# Tuning an antibody Fv against CMRF35-like molecule 2

The target was CMRF35-like molecule 2 from Carassius, possibly a single domain of it: MPPVIGREGDSVQIQCPYDEKHSTGMCLRSGTCLSKEVKYLCKGKCFTEDAQIIIQSDKGNVKNPKISVKDDTELSLFTVTMTELRAEDAGKYWCAVKDVFNLHIELMIIRKDDSSF

The starting binder was an antibody Fv: VH: EVQLQESGPSLVKPSQTLSLTCSVTGDSITNRRWSWIRKFPGNKLEYMGYIDRGGDTTYHPSLKSRISITRDTSKNQYYLQLNSVTTEDTATYYCASFSGSVWGAGTTVTVSS VL: DIVLTQSPATLSVTPGDSVSLSCRASQSIIFFLHWYQQKSHESPRLLIKYMKFLQSGIPSRFSGSGSGTDFTLSINSVETEDFGMYFCQQVYSSSRTFGGGTKLEIK

Predicted structure:
């Protein structure tokens, strides 16, 4: 998987596809679709002692307004948007659907003051 | 479970409007996004556009001036209209779910005098 | 507009052979690539979403790999039912462009 690259101060999207068996949800006549299964983005492997849950698909950005999530159950894709990136946001991230699936994503941050060659 | 069936004319004259219907069974058309795709002679596929759950449309830029995708939620159908057709619009036309998981059988349309 | 180039255009094989079909994008699409099979007189059948996610009911002899601009569909031990056309589709941009196809035929 190619790394996701963001610049300090900017925004980035981390896009997490998942197995279609986890896409099952109810769609209303209004066109709104409800996700059946909770999806996670974690810094560190999800559901381990070292992992930090960054966001869940059913909770949105309750604790951090700089992070939001959109779950497209029709496409089996959930997208996490991170704004106002900091160098500390760099690292290895995992997408998960509970304990069933983990996808590894590397986030790299280009620092504002990095003038090294 | 979800099934799609195209219907419409098999022959259309140049400069006329091609009109096709997709009938959807097994789900409400307001629950998903729905696409039109065509396959030219020579096995080339073209994604034409889609209608979203709220009824808003997105079209391939090359078709934007002459394509229309609409729906009738009471009939559980969505439609393709392609204006000002030429022989280059001869193709097999498919309706499909936006994800590509469900396709109709396709209908072959010839544009000829 | 994102162009997908599939190669080879035609691939002739004997059942039991293992094959690889290539799809190259004109710009990075990360992993936003789907693979379809279309047999004669049938509609396209979705095999793989997002480069590597095998669809329900698709045999495990099918697999996908790649990233960025270079993608591969692999078929381990081709069976007679596998002959037909194979298309890649980018789902990165709203144009959702298809590749030109690879015909897999019996030698």
């Amino acid at each position: 998987m190619p790394p996701v690259i963001g610049r300090e101060g900017d925004s980035v999207q981390i896009q997490c596809p998942y197995d279609e068996k986890h896409s099952t949800g109810m769609c209303l006549r209004s066109g709104t679709c409800l996700s059946k299964e909770v999806k996670y983005l974690c810094k560190g492997k999800c559901f381990t002692e070292d992992a930090q849950i960054i966001i869940q698909s059913d909770k949105g950005n309750v604790k951090n307004p700089k992070i939001s999530v959109k779950d497209d159950t029709e496409l089996s894709l959930f997208t996490v948007t991170m704004t106002e990136l900091r160098a500390e946001d760099a690292g290895k991230y995992w997408c998960a659907v509970k304990d069933v699936f983990n996808l590894h994503i590397e986030l790299m941050i280009i620092r504002k003051d990095d003038s090294s060659f | 479970e979800v099934q799609l069936q195209e219907s419409g004319p098999s022959l259309v004259k140049p400069s006329q409007t091609l009109s096709l219907t997709c009938s959807v069974t097994g789900d409400s058309i307001t629950n998903r996004r729905w696409s039109w795709i065509r396959k030219f002679p020579g096995n080339k596929l073209e994604y034409m556009g889609y209608i979203d759950r709220g009824g808003d449309t997105t079209y391939h830029p090359s078709l934007k001036s002459r394509i229309s995708i609409t729906r009738d939620t009471s009939k559980n159908q969505y439609y393709l209209q392609l204006n000002s057709v030429t022989t280059e619009d001869t193709a097999t036309y498919y309706c499909a779910s936006f994800s590509g998981s469900v396709w109709g059988a396709g209908t072959t349309v010839t544009v000829s005098s | 507009d994102i162009v997908l180039t599939q190669s080879p255009a035609t691939l002739s094989v004997t059942p039991g052979d293992s094959v690889s079909l290539s799809c190259r994008a004109s710009q990075s699409i990360i992993f936003f690539l789907h693979w379809y099979q279309q047999k004669s007189h049938e509609s396209p059948r979705l095999l793989i979403k997002y480069m590597k996610f095998l669809q329900s009911g698709i045999p495990s002899r099918f697999s996908g790999s790649g990233s960025g601009t270079d993608f591969t569909l692999s078929i381990n031990s081709v069976e007679t039912e596998d002959f037909g056309m194979y298309f890649c589709q980018q789902v990165y941009s709203s144009s959702r462009t298809f590749g030109g196809g690879t015909k897999l035929e019996i030698k």

Numbering is sequential along each chain. Binder residues are labelled VH or VL, and unlabelled residues belong to the target.

VH faced an acidic patch, Asp72 and Glu74, next to the loop residue Leu75. VL covered a largely nonpolar surface running from Met1 across the strand residues Gln15, Pro17, Leu77 and Phe101.

Nothing was measured in a lab: every structure and outcome here was computed. Each mutant was built on, and compared with, the best design so far, called the baseline.

## 1. VH p.Arg33Lys / VL p.Tyr50Leu

VH Arg33, in CDR-H1, formed salt bridges with Asp72 and Glu74, hydrogen-bonded to Glu74 through the backbone and packed against Glu74 and Leu75. VL Tyr50, in CDR-L2, lay against Pro17 and Leu75 and hydrogen-bonded to the Leu75 backbone.

With both replaced, predicted affinity decreased, and the mutant could not be placed reliably. Leucine lacks tyrosine's hydroxyl and lysine offers fewer hydrogen bonds than arginine, so either could have been responsible.

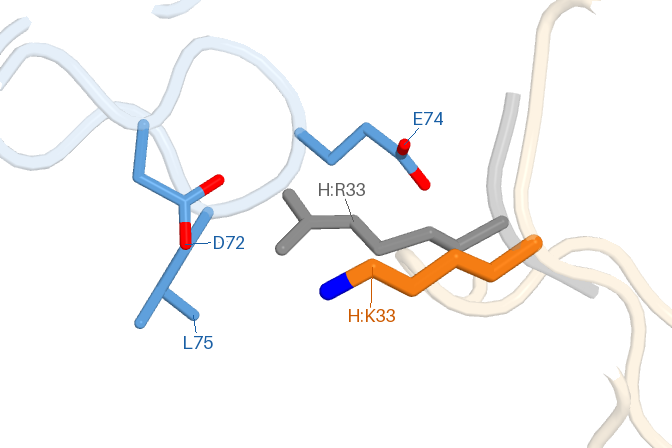
VH p.Arg33Lys beside Asp72, Glu74 and Leu75, with the old side chain gray, the new one orange and target residues blue. The close-ups each come from a single predicted structure, whose polar contacts are dashed; the description keeps to bonds found in a majority of the models.

## 2. VH p.Arg33His

This time the salt-bridging VH Arg33 changed alone. The modelled hold on the target was looser, with no dependable pose. Histidine is shorter and mostly neutral, and this baseline may have relied on arginine's attraction to the acidic patch.

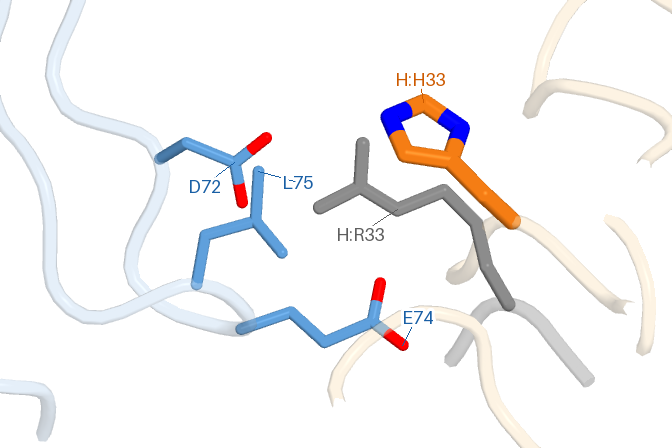
VH p.Arg33His with Asp72, Glu74 and Leu75.

## 3. VH p.Asn31Leu/p.Ser99Asp

VH Asn31 had no consistent target contact, while VH Ser99, in CDR-H3, grazed Glu74 and Leu75. Predicted affinity stood below the baseline's, and the docking was uncertain. Aspartate near Glu74 could have been repelled, though the two mutations were not separated.

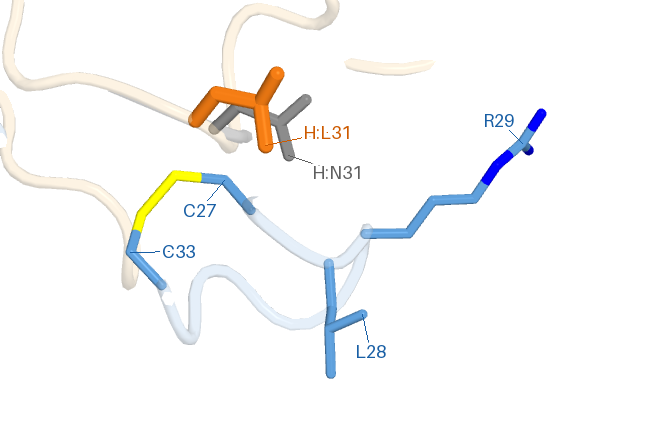
VH p.Asn31Leu overlaid on the baseline pose, near Cys27, Leu28, Arg29 and Cys33.

## 4. VL p.Phe31Val/p.Phe32Ile

In CDR-L1, VL Phe31 rested on Met1 and Pro17, and VL Phe32 on Gln15 and Leu77. The change seemed to hurt predicted binding, leaving no trustworthy pose. The short, branched replacements may have covered this surface less well.

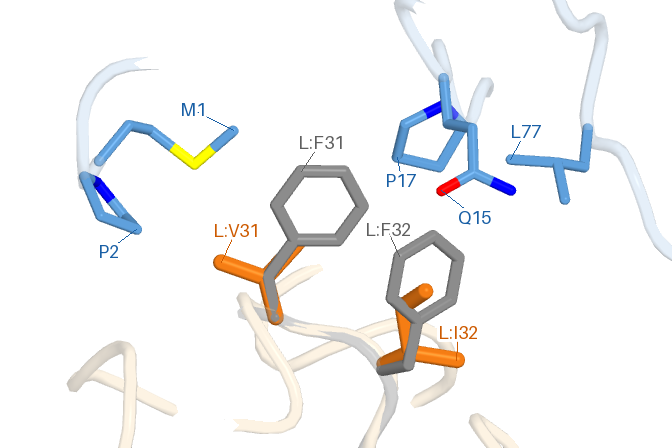
VL p.Phe31Val/p.Phe32Ile overlaid on the baseline pose, with Met1, Pro2, Gln15, Pro17 and Leu77.

## 5. VH p.Thr30Leu

VH Thr30, in CDR-H1, made no lasting contact with the target. Leucine there loosened the predicted grip, and the complex became uncertain. The contacts did not explain why.

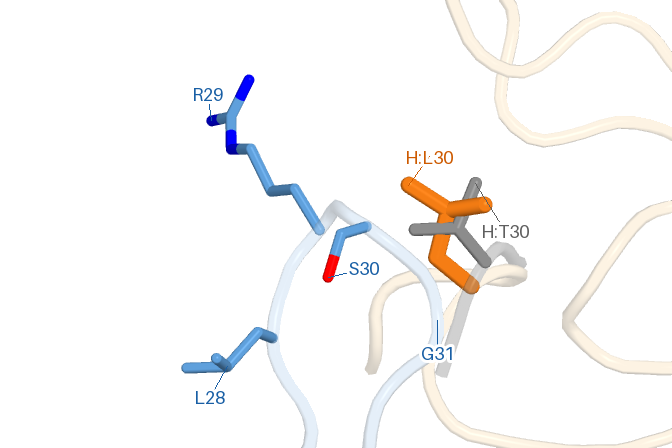
VH p.Thr30Leu overlaid on the baseline pose, near Leu28, Arg29, Ser30 and Gly31.

## 6. VH p.Arg53Leu / VL p.Phe32Asp

VH Arg53, in CDR-H2, had no regular partner, whereas VL Phe32 touched Gln15 and Leu77. With these mutations, affinity was expected to fall, and no convincing pose emerged. Burying a carboxylate against Leu77 would probably be costly, but removing a positive charge from VH may also have mattered.

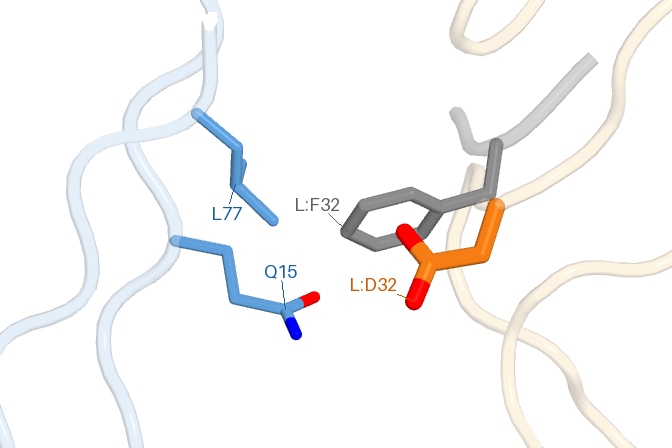
VL p.Phe32Asp with Gln15 and Leu77.

## 7. VL p.Phe32Met

Here only the VL ring against Gln15 and Leu77 was replaced. The computed hold was tighter. VL Met32 merely brushed those residues, so extra contact did not explain the gain; perhaps a flexible, nonpolar chain was easier to accommodate. This mutant became the baseline.

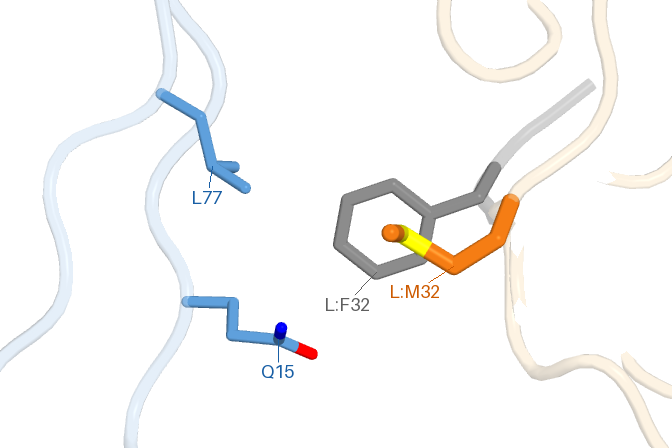
VL p.Phe32Met with Gln15 and Leu77.

## 8. VL p.Ser56Pro

VL Ser56, at the end of CDR-L2, did not consistently reach the target. Predicted affinity with proline stood below the baseline's, without a reliable pose. No lost contact accounted for this, though proline may have constrained the backbone unfavorably.

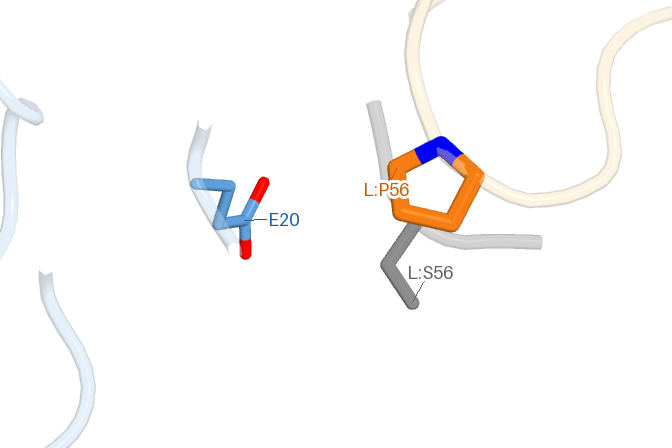
VL p.Ser56Pro near Glu20.

## 9. VH p.Phe98Leu

VH Phe98, in CDR-H3, packed against Leu75. The mutation seemed to help predicted binding. VH Leu98 kept the same partner, suggesting that a smaller aliphatic side chain fitted this hydrophobic contact better. It was carried forward.

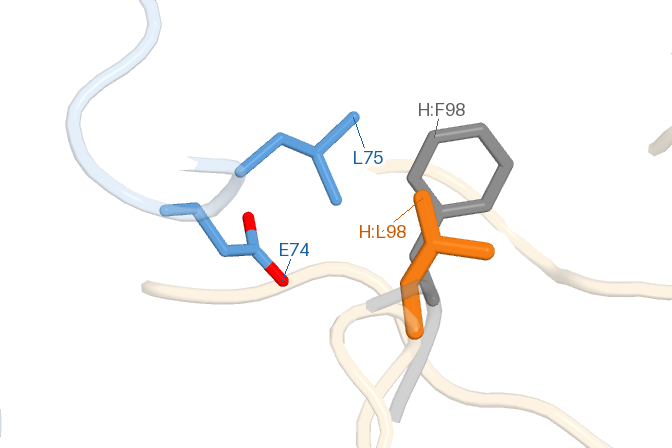
VH p.Phe98Leu with Glu74 and Leu75.

## 10. VH p.Arg32His/p.Arg33His

VH Arg32 leaned on Glu74, and VH Arg33 bridged to both acids. With two histidines, the modelled grip stayed about as it was.

VH His32 still touched Glu74. VH His33 lost the salt bridges but hydrogen-bonded to Asp72, keeping the backbone bond and packing. VH Arg53 gained a salt bridge to Asp72, possibly compensating, and CDR-L1 contacts shuffled. The baseline was unchanged.

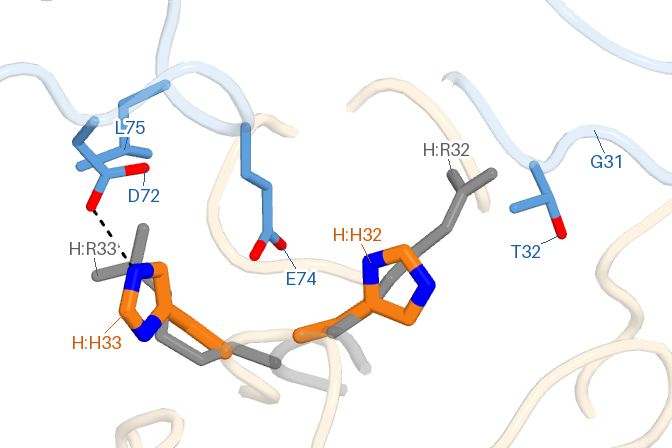
VH p.Arg32His/p.Arg33His with Gly31, Thr32, Asp72, Glu74 and Leu75.

## 11. VH p.Arg32Glu / VL p.Phe31Asn

VH Arg32 sat against Glu74, and VL Phe31 now spanned Met1, Gln15, Pro17 and Leu77. With this pair, predicted affinity dropped sharply and no credible pose remained. Both mutations were plausible causes: one put an acid beside an acid, and the other swapped a broad hydrophobic ring for a small amide.

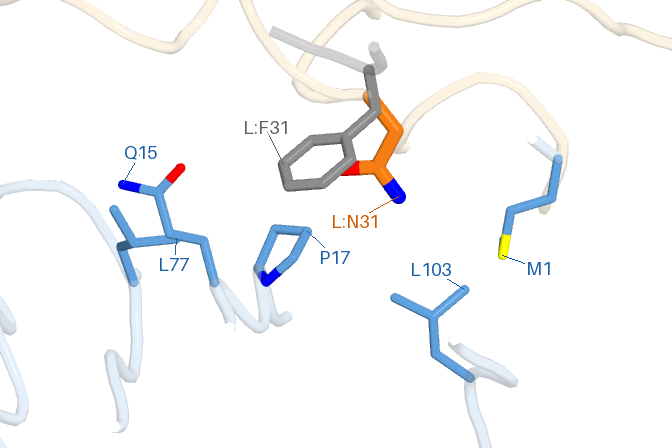
VL p.Phe31Asn with Met1, Gln15, Pro17, Leu77 and Leu103.

## 12. VL p.Tyr50Arg

VL Tyr50 contacted Pro17, Leu75 and Leu77 and bonded to the Leu75 backbone. With arginine, the computed hold was far looser and the placement unreliable. This nonpolar spot probably suited a ring tipped with a hydroxyl much better than a buried charge.

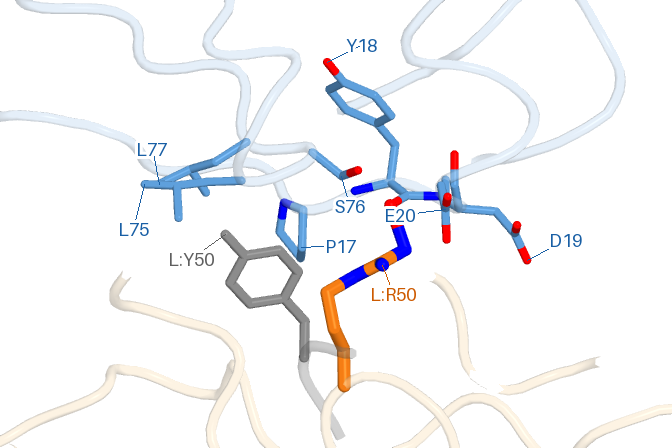
VL p.Tyr50Arg with Pro17, Tyr18, Asp19, Glu20, Leu75, Ser76 and Leu77.

## 13. VH p.Arg33His / VL p.Ile30Gln

VH Arg33 still engaged the acidic patch, and VL Ile30, in CDR-L1, touched Pro2. Predicted affinity stood above the baseline's, and both mutations were kept.

VH His33 again hydrogen-bonded to Asp72, while VL Gln30 packed against Met1. VL Ser28 picked up Pro2, VL Met32 settled onto Leu77, and VL Phe31 traded Gln15 for Leu103. Neither mutation could claim the gain alone. Given mutant 2, the value of VH His33 apparently depended on the surrounding sequence.

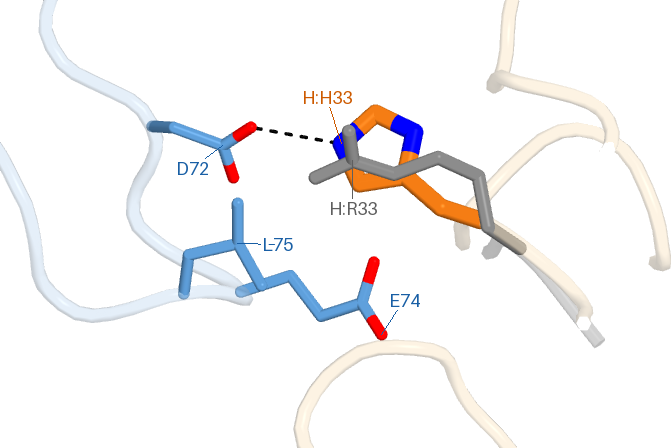
VH p.Arg33His with Asp72, Glu74 and Leu75.

## 14. VH p.Arg32His / VL p.Lys52Phe

VH Arg32 packed against Glu74, and VL Lys52, in CDR-L2, against Phe101. The pair seemed to help predicted binding and became the baseline.

VH His32 added a hydrogen bond to Glu74, and VL Phe52 offered Phe101 an aromatic partner. VH Val2 also reached Ser30, and VL Leu54 formed a backbone hydrogen bond with Lys21. Either mutation, or both, could have supplied the improvement.

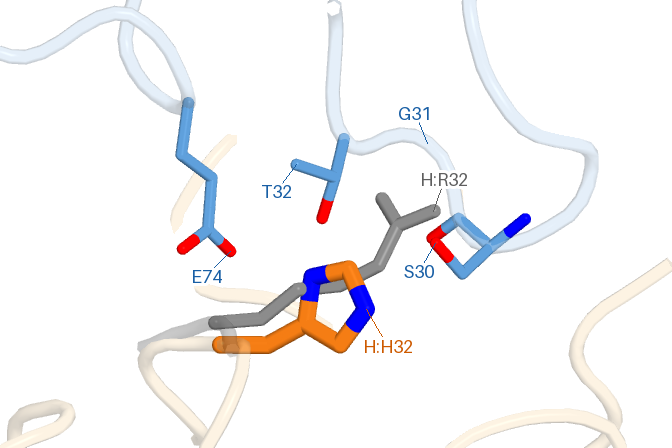
VH p.Arg32His with Ser30, Gly31, Thr32 and Glu74.

## 15. VL p.Ser28Met/p.Met32Trp

VL Ser28 touched Pro2, and VL Met32 lay against Gln15 and Leu77. Enlarging both greatly loosened the predicted grip.

The new residues kept those partners, but the pose shifted. Contacts appeared with Glu74, Pro2 and Ser76, while those with Ser30, Val4 and Lys21 were lost. Added bulk, perhaps chiefly tryptophan's, may have pushed the binder out of position. Neither mutation was kept.

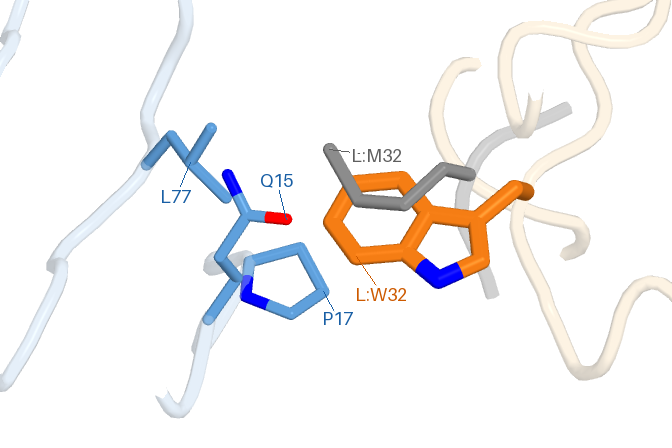
VL p.Met32Trp with Gln15, Pro17 and Leu77.

## 16. VH p.His33Lys

VH His33 hydrogen-bonded to Asp72 and Glu74 and packed against Glu74 and Leu75. With lysine, affinity was predicted to decrease.

VH Lys33 formed a salt bridge with Asp72 but came close to the like-charged Lys70 and lost its Leu75 contact. The bond from VH His32 to Glu74 and the contact of VH Val2 with Ser30 also vanished. These costs apparently outweighed the new ion pair.

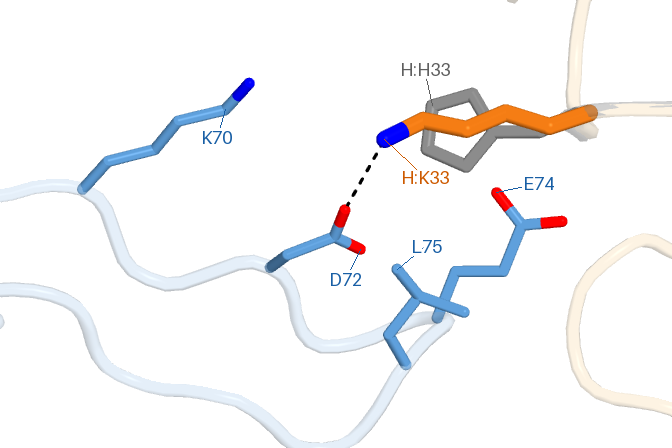
VH p.His33Lys with Lys70, Asp72, Glu74 and Leu75.

## The best design

Mutant 14 finished on top, carrying VH p.Arg32His/p.Arg33His/p.Phe98Leu and VL p.Ile30Gln/p.Phe32Met/p.Lys52Phe. Its predicted binding was far better than the start's, although the modelled interface was only moderately confident.

Its sequence was: VH: EVQLQESGPSLVKPSQTLSLTCSVTGDSITNHHWSWIRKFPGNKLEYMGYIDRGGDTTYHPSLKSRISITRDTSKNQYYLQLNSVTTEDTATYYCASLSGSVWGAGTTVTVSS VL: DIVLTQSPATLSVTPGDSVSLSCRASQSIQFMLHWYQQKSHESPRLLIKYMFFLQSGIPSRFSGSGSGTDFTLSINSVETEDFGMYFCQQVYSSSRTFGGGTKLEIK

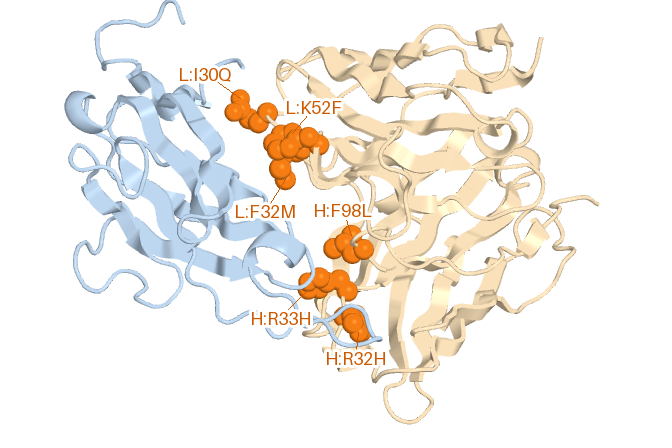
The final complex, with the target pale blue, the binder pale orange and side chains that differ from the start as orange spheres.

## What this target wants

At Asp72 and Glu74, the predictions favored hydrogen-bonding side chains with a positive charge nearby: VH His32 and VH His33, backed by salt bridges from VH Arg53. That arrangement depended on context, since histidine at VH 33 alone had set the starting design back. Beside them, Leu75 favored a compact hydrophobic partner, VH Leu98.

Across the nonpolar face, the best model used aromatic rings: VL Phe31 on Met1, Pro17, Leu103 and Ile105; VL Tyr50 on Pro17 and Leu75, with its bond to the target backbone; and VL Phe52 and VL Phe53 on Phe101. Gln15 and Leu77 favored flexible VL Met32 over phenylalanine, and VL Gln30 hydrogen-bonded to the Pro2 backbone.

The predictions argued against arginine at VL 50, lysine at VH 33, leucine at VH 30 and proline at VL 56, although those last two positions had no consistent contacts. More tentatively, because the evidence came from paired mutations, they disfavored acids near Glu74, small or polar residues at VL 31, and charge or great bulk at VL 32.